Nanobody variants against an archaeal 4-vinyl reductase 4VR domain-containing protein

Target sequence: MKFVKLSQSEFEEIRKLYEGVMSQACYGLFFREGMILGEEMGKIAAQEPEKYFEICANLLRARGWVDNIVFQETTAVAEGSIEIGAQADGATCHRLRGIVRRIYELQTHRRLHCEEIECVSKGDRHCVFKLEQVRGE

Starting nanobody, numbered sequentially rather than by an antibody scheme: QVQLQESGGGLVQAGGSLRLSCAASGNIDSRYVMGWYRQAPGKEREFVAGIVYDYPDYADSVKGRFTISRDNAKNTVYLQMNSLKPEDTAVYYCAAGRSGGSKTYWGQGTQVTVSS

This is the structural model for those sequences.
């Protein structure tokens, strides 16, 4: 299996390129990319169901998405997200939000809404993701 | 190794309040999810509340009535239970783990009984 390594600054410059071309429309693409990545991580973790969330956290750390992440029942709390940017007006961890949403969906077997309710980019101490069930689905 | 000790259970009338405590000993840090589960007779153990760092998480059935908090200096987690209902009657277990869904350490439980 091959991996490529990107620095945080390279990742940030790629984001700026997309924002310059697509404005805020790129955020939905980043989120959907995250859903794909979360699906693959969740499939790996599901091989040991008793350790599902522990394995997901280990994969996110090992692949450089976060320094640490803790999954609670309906919230996830991340430290050191690669998607943190300086002086942002809103939350910036769009791919990680998709990853987190999909990890929870595969475990709960329910369609979920995932919002980044706190983000270091806006001056919060952590990046915090809140999961809610989508009613009528 | 971590040991968890619950206290504060008891008998209370509906509408009343109780405060549960869980003291943790051993090698535990702020990255552990600590929290509370409960088991009523004939039912499976269910999640009540959890906390990591300063971020609480609640089951829908207790949101707005229960408050979880943490005293890092005492390595202790509290569950303030207000507006208690007979449906809250259960053995309450303190638990700690690296995630909300995977708990490694469990207390022995404390009985909470809410009479009508």
């Amino acid at each position: 299996m091959k991996f490529v390594k990107l620095s945080q600054s390279e990742f940030e410059e790629i984001r700026k390129l997309y924002e310059g071309v697509m404005s805020q429309a790129c955020y939905g693409l980043f989120f959907r990319e995250g859903m794909i990545l979360g699906e693959e991580m969740g499939k790996i973790a599901a091989q040991e169901p008793e350790k599902y969330f522990e394995i997901c956290a280990n994969l996110l750390r090992a692949r450089g998405w976060v320094d640490n992440i803790v999954f609670q029942e309906t919230t996830a709390v991340a430290e050191g997200s690669i998607e943190i940017g300086a002086q942002a007006d809103g939350a910036t961890c769009h791919r990680l939000r998709g990853i987190v949403r999909r990890i929870y969906e595969l475990q709960t077997h329910r369609r979920l809404h995932c919002e980044e309710i706190e983000c270091v980019s806006k001056g919060d101490r952590h990046c915090v993701f809140k999961l809610e069930q989508v009613r009528g689905e | 190794q971590v040991q968890l000790q619950e206290s504060g259970g008891g008998l209370v009338q509906a509408g009343g309040s109780l405060r549960l405590s869980c003291a943790a000993s051993g090698n535990i840090d702020s990255r552990y999810v600590m929290g509370w589960y409960r088991q009523a007779p004939g039912k499976e153990r269910e999640f009540v509340a959890g906390i990591v760092y300063d971020y609480p998480d609640y089951a829908d059935s207790v949101k707005g009535r229960f408050t979880i908090s943490r005293d890092n200096a005492k390595n202790t987690v509290y569950l303030q239970m207000n507006s208690l209902k007979p449906e809250d009657t259960a053995v309450y277990y303190c638990a700690a783990g690296r995630s909300g869904g995977s708990k490694t350490y469990w207390g022995q439980g404390t009985q909470v009984t809410v009479s009508s």

All structures and binding outcomes here were computed, not measured.

The first variant changed isoleucine 51 to phenylalanine, valine 52 to arginine, aspartate 54 to glycine and tyrosine 55 to phenylalanine, all in CDR2. Ile51 and Tyr55 had backbone hydrogen bonds to target Gln72, Val52 lay against target Val70, Gln72 and Val77, and Asp54 paired with target Arg125. Tyr55 also contacted target Val77 and Val128 and hydrogen-bonded to Glu118 and His126. The modelled interaction got much weaker, and no reliable pose emerged. Placing a charge among valines and removing the tyrosine hydroxyl were both plausible causes.

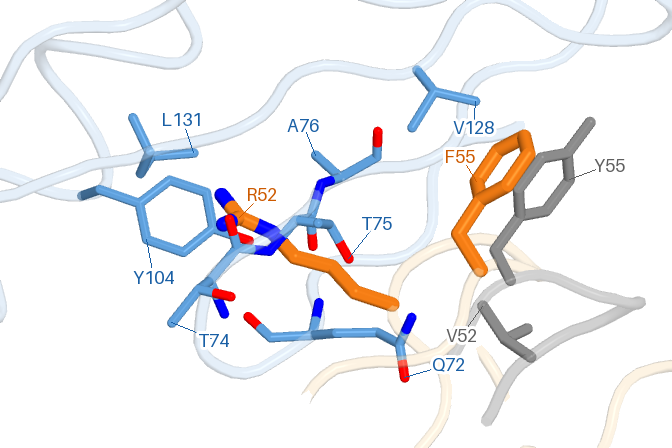
Tyrosine 55 to phenylalanine and valine 52 to arginine, overlaid on the starting pose near target Gln72 and Val128, with old side chains gray, new ones orange and target residues blue. In every panel, a dashed line is a polar contact in that particular model; the text follows the consensus of the predictions, so the two can differ.

Again from the start, glycine 50, which grazed target Gln72, went to asparagine, and tyrosine 55 to threonine. The pair was predicted to diminish binding greatly. Asn50 still only grazed Gln72, and Ile51 lost its backbone bond. Thr55 kept the target valines but lost Glu118 and His126, suggesting that it lacked tyrosine's reach.

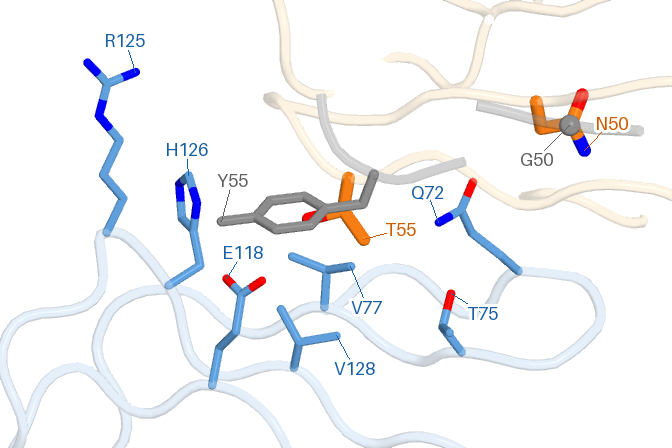
Tyrosine 55 to threonine and glycine 50 to asparagine, with target Gln72, Glu118 and His126.

Isoleucine 51 to proline came next, with serine 99 to leucine in CDR3, where the serine had lightly touched target Phe53 and Phe71. The predicted effect was strongly negative, leaving the pose uncertain. Proline may have distorted the CDR2 backbone, or leucine may have crowded the interface.

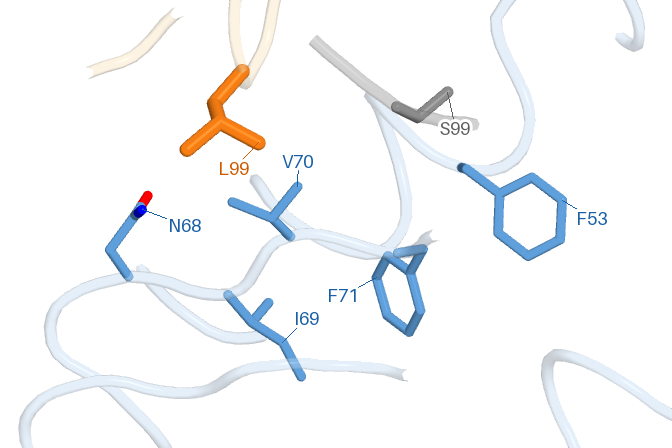
Serine 99 to leucine, overlaid on the starting pose near target Phe53 and Phe71.

The fourth variant took aspartate 57 to isoleucine and serine 102 to aspartate. In CDR2, Asp57 had hydrogen-bonded to the target's loop at Glu73 and Thr74, while CDR3's Ser102 bonded to the target's Glu50 backbone. These mutations were predicted to destabilize the complex severely. Asp102 found backbone bonds to target Phe53 and Glu54, but Ile57 merely rested against target Gln72 and Thr75, and neighboring CDR2 bonds disappeared. A hydrocarbon side chain probably could not replace the carboxylate's hold on the loop.

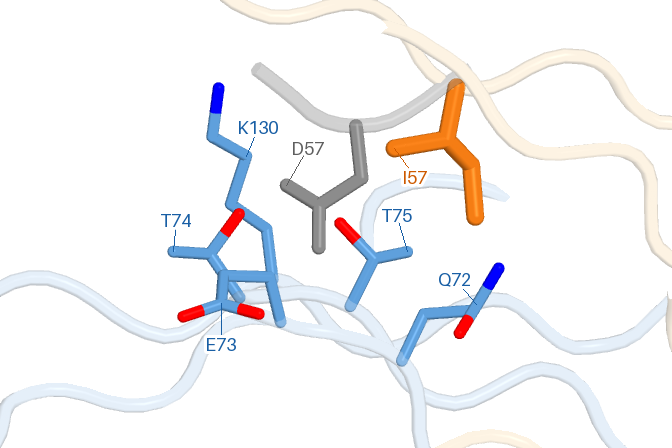
Aspartate 57 to isoleucine, with target Gln72, Glu73, Thr74 and Thr75.

Arginine 31 to asparagine, in CDR1, was combined with aspartate 54 to arginine. Arg31 had brushed target Asn68, Val70 and Glu79, and Asp54 had its salt bridge to target Arg125. This variant was predicted to bind more tightly and became the running best. Asn31 hydrogen-bonded to target Asn68, and Arg54 formed a salt bridge with target Glu118, although binder Tyr53 let go of target Glu79. Either new pairing could have helped; with both charges nearby on the target, reversing position 54 had simply switched its partner.

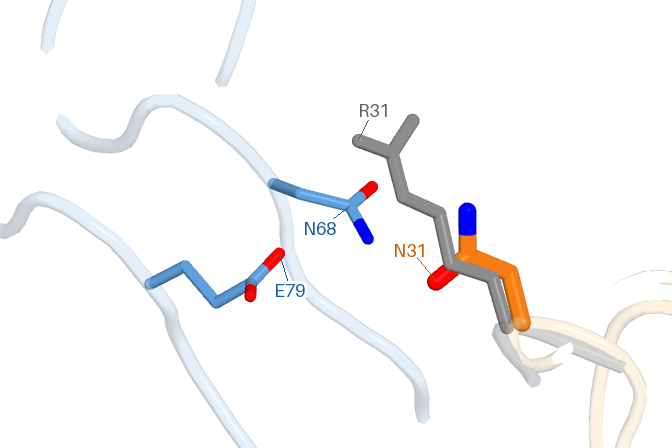
Arginine 31 to asparagine, with target Asn68 and Glu79.

On that background, arginine 98 went to glutamine and serine 102 to isoleucine. Arg98 had leaned on target Glu54, and Ser102 now only skimmed target Glu50 and Glu54. The modelled interaction got weaker. Gln98 made no lasting contact, Ile102 lay against Glu50, and binder Tyr53 traded a bond with target Asn68 for one with Glu79. Losing a positive charge and adding a hydrophobic group may have suited this acidic patch poorly.

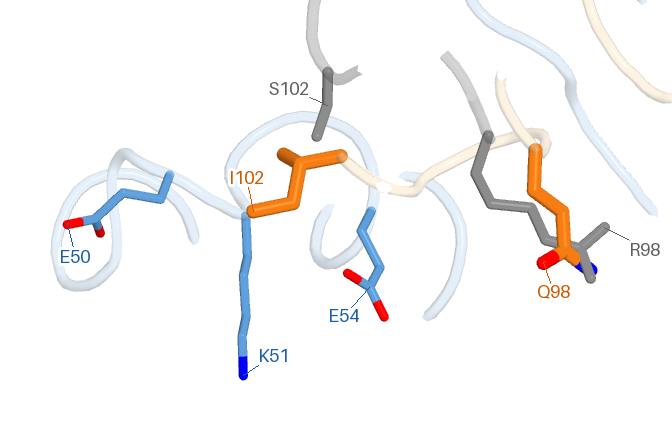
Serine 102 to isoleucine and arginine 98 to glutamine, with target Glu50, Lys51 and Glu54.

The seventh variant changed glycine 97 to arginine and glycine 100 to asparagine in CDR3. Gly97 had no consistent contact, whereas Gly100 shared a backbone hydrogen bond with target Phe71. The mutations were predicted to boost binding, and both joined the running best. Arg97 now bonded to the Phe71 backbone, while Asn100 touched the target only lightly. Binder Ser99 gained contact with target Val70, and Ser102 with target Lys51 and Glu54. Replacing flexible glycines may have settled the loop into a better fit.

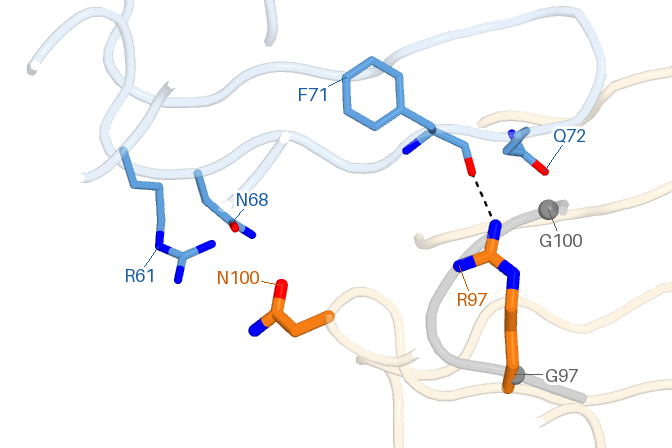
Glycine 100 to asparagine and glycine 97 to arginine, with the previous binder overlaid on the new pose near target Asn68 and Phe71.

Proline 56 to leucine was then tried with aspartate 57 to glutamine. Pro56 had grazed target Gln72 and Thr75; Asp57 bonded along target Glu73 to Thr75 and formed a salt bridge with Lys130. Much weaker binding was predicted. Leu56 had no stable contact, Gln57 held only Thr74, and the CDR2 backbone bonds to Gln72 vanished, despite new contacts from binder Asn100. The short, charged aspartate seemed hard to replace, though losing proline's rigidity could also have mattered.

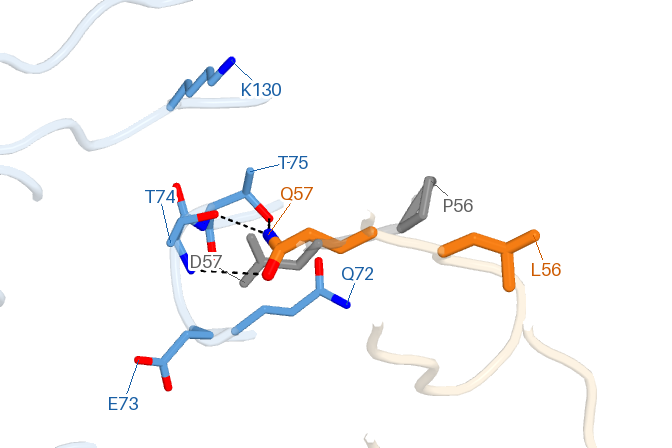
Aspartate 57 to glutamine and proline 56 to leucine, with target Gln72 to Thr75 and Lys130.

The ninth variant combined isoleucine 51 to phenylalanine, arginine 54 to histidine, arginine 97 to alanine and serine 99 to tyrosine. Ile51 had bonded to target Gln72 and Arg97 to target Phe71; Ser99 touched target Val70, and Arg54 in this model sat near the like-charged target Arg125. The predicted effect was heavily negative, with no dependable pose. Alanine could not supply arginine's side-chain bond, and the added rings may have been too bulky.

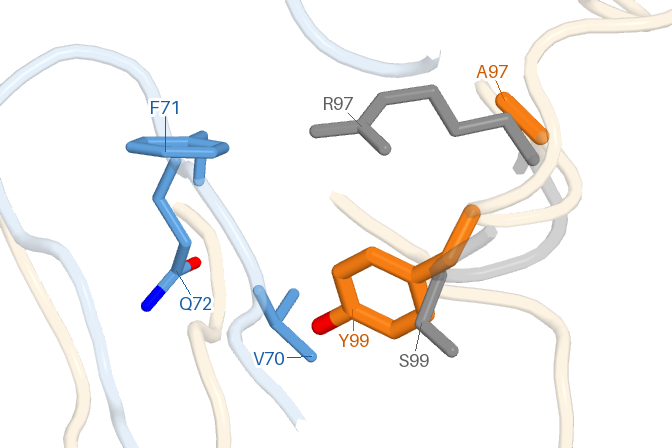
Serine 99 to tyrosine and arginine 97 to alanine, overlaid on the earlier pose near target Val70, Phe71 and Gln72.

Next came valine 52 to glutamine, tyrosine 55 to arginine, serine 99 to alanine and glycine 101 to lysine. Val52 and Ser99 had contacted target Val70, Tyr55 lay across target Val77, His126 and Val128, and Gly101 brushed target Glu54. The set was predicted to destabilize the complex greatly and gave no trustworthy pose. Polar replacements at 52 and 55 probably matched the target's valines poorly.

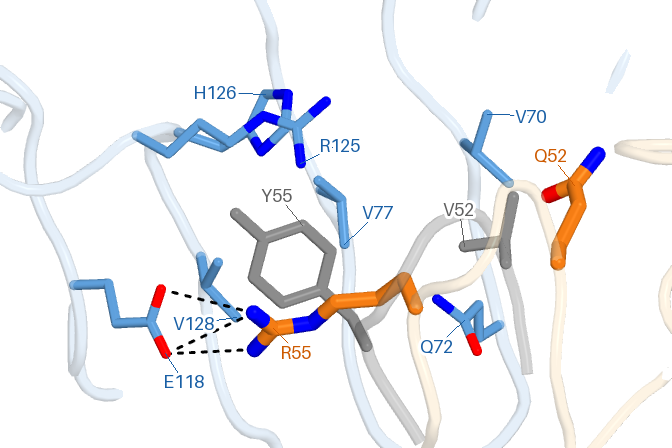
Tyrosine 55 to arginine and valine 52 to glutamine, with target Val70, Val77, His126 and Val128.

The eleventh variant took glycine 50 to leucine, valine 52 to arginine, arginine 97 to glutamate and glycine 101 to aspartate. The old residues had met target Gln72, Val70, Phe71 and Glu54, respectively, the glycines only faintly. The modelled interaction got far weaker, and the pose was unresolved. Arginine again faced a hydrophobic spot, and the new acids may have been repelled by the target's glutamates.

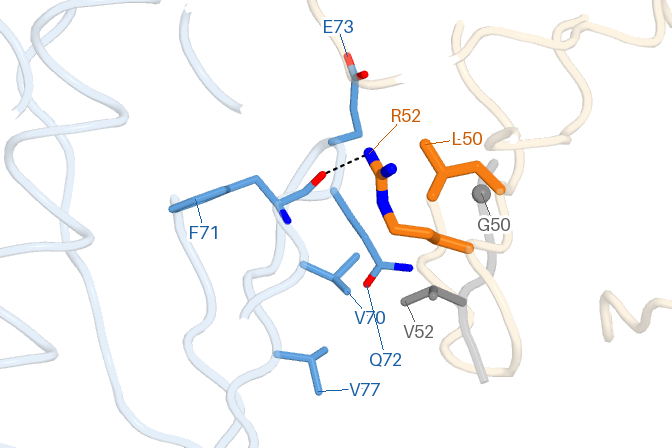
Valine 52 to arginine and glycine 50 to leucine, with target Val70, Gln72 and Val77.

Glycine 50 to asparagine returned, alongside tyrosine 53 to phenylalanine, serine 99 to glycine and glycine 101 to valine. Tyr53 had rested on target Val77 and Ser99 on Val70, while the glycines skimmed target Gln72 and Glu54. This combination was predicted to stabilize the complex and became the running best. Asn50 hydrogen-bonded to target Gln72, binder Phe53 reached target His126 as well as Val77, and Tyr55 regained its bond to target Glu118. Gly99 and Val101 made little contact, and Ile51 and Ser102 lost their bonds. A better-seated CDR2 was a plausible explanation, although no mutation was isolated. Asn50 being tolerated here also pointed toward Thr55 as the second variant's problem.

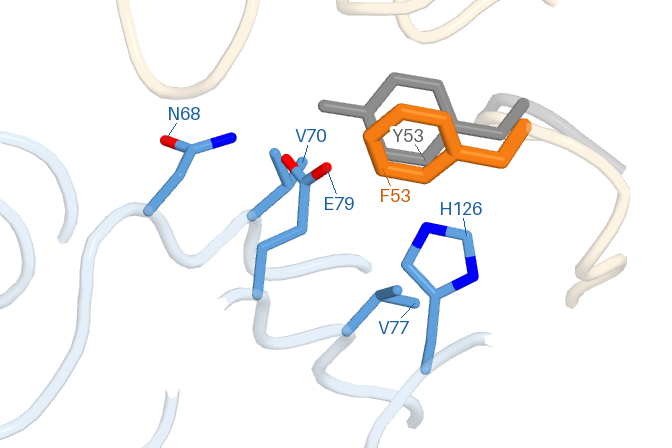
Tyrosine 53 to phenylalanine, with target Val70, Val77 and His126.

From this design, aspartate 57 went to tyrosine and valine 101 to lysine. Asp57 had held target Glu73, Thr74 and Lys130, while Val101 brushed target Glu54. The mutations were predicted to diminish binding sharply, and no convincing pose was found. A large neutral ring probably could not reproduce aspartate's bonds, though lysine may have contributed.

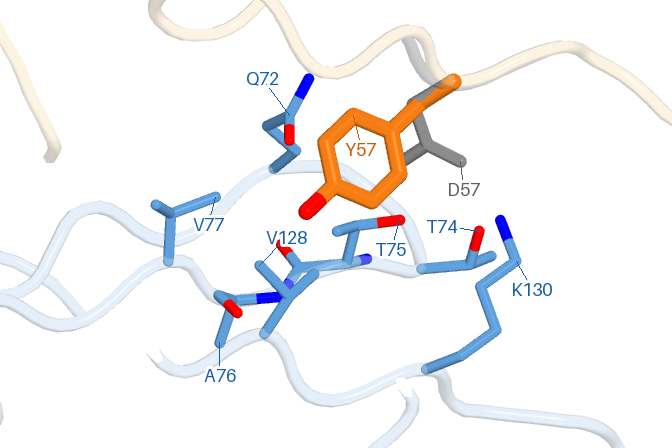
Aspartate 57 to tyrosine, overlaid on the earlier pose near target Thr74, Thr75 and Lys130.

Arginine 97 to glutamine was paired with valine 101 to tyrosine, replacing the residues that bonded to target Phe71 and grazed target Glu54. The variant was predicted to bind far more weakly, without a well-defined pose. Glutamine may have been too short to reach the Phe71 backbone, or tyrosine too large for its place.

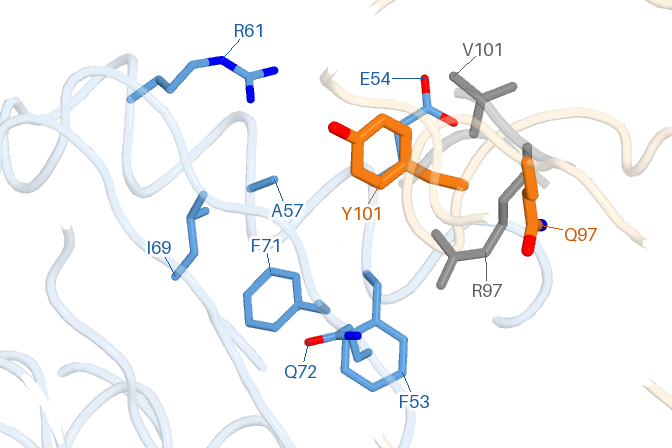
Valine 101 to tyrosine and arginine 97 to glutamine, with target Glu54, Ala57 and Phe71.

The fifteenth variant changed valine 52 to leucine and asparagine 100 to phenylalanine. Val52 had sat against target Val70 and Gln72; Asn100 by now lay on target Phe53 and Glu54 and bonded to the Ile69 and Phe71 backbone. The modelled interaction weakened greatly, with no credible pose. Phenylalanine lacked the amide for those bonds, and even leucine may have overfilled position 52.

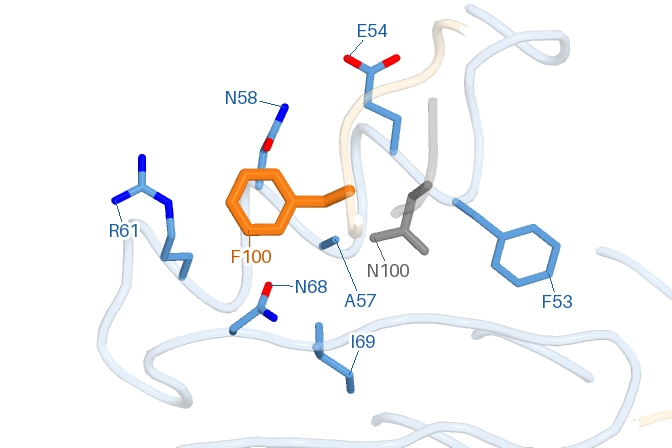
Asparagine 100 to phenylalanine, with target Phe53, Glu54 and Ile69.

The twelfth variant remained the best overall, predicted to bind far more tightly than the start and with a confidently modelled interface. It carried Asn31, Asn50, Phe53, Arg54, Arg97, Gly99, Asn100 and Val101.

Final sequence: QVQLQESGGGLVQAGGSLRLSCAASGNIDSNYVMGWYRQAPGKEREFVANIVFRYPDYADSVKGRFTISRDNAKNTVYLQMNSLKPEDTAVYYCAARRGNVSKTYWGQGTQVTVSS

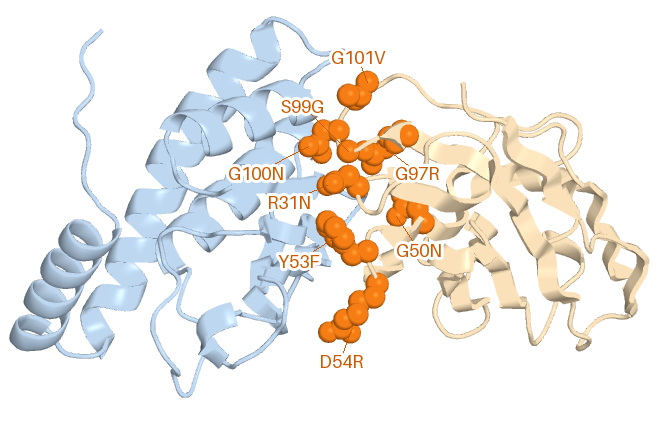
The final complex, with the target pale blue, the binder pale orange and side chains that differ from the start as orange spheres.

The predictions favored a CDR2 that covered the target's strand surface and gripped the adjoining loop. That meant a compact valine at binder position 52 against target Val70, an aromatic ring at 53 over Val77 and His126, tyrosine at 55 reaching Glu118 and His126, and aspartate at 57 for Glu73, Thr74 and Lys130. In CDR3, they favored Arg97 and Asn100 bonding to the target backbone at Phe71 and Ile69. Binder Asn31, Asn50 and Arg54 supplied polar partners for target Asn68, Gln72 and Glu118, and framework Phe47 rested on target Glu73.

The predictions disfavored every variant that replaced the binder's Ile51, Val52, Tyr55, Asp57 or, once installed, Arg97, as well as those with bulky residues at 99 or 100 or a charge at 101. Because mutations always came in groups, each of these preferences remained an inference.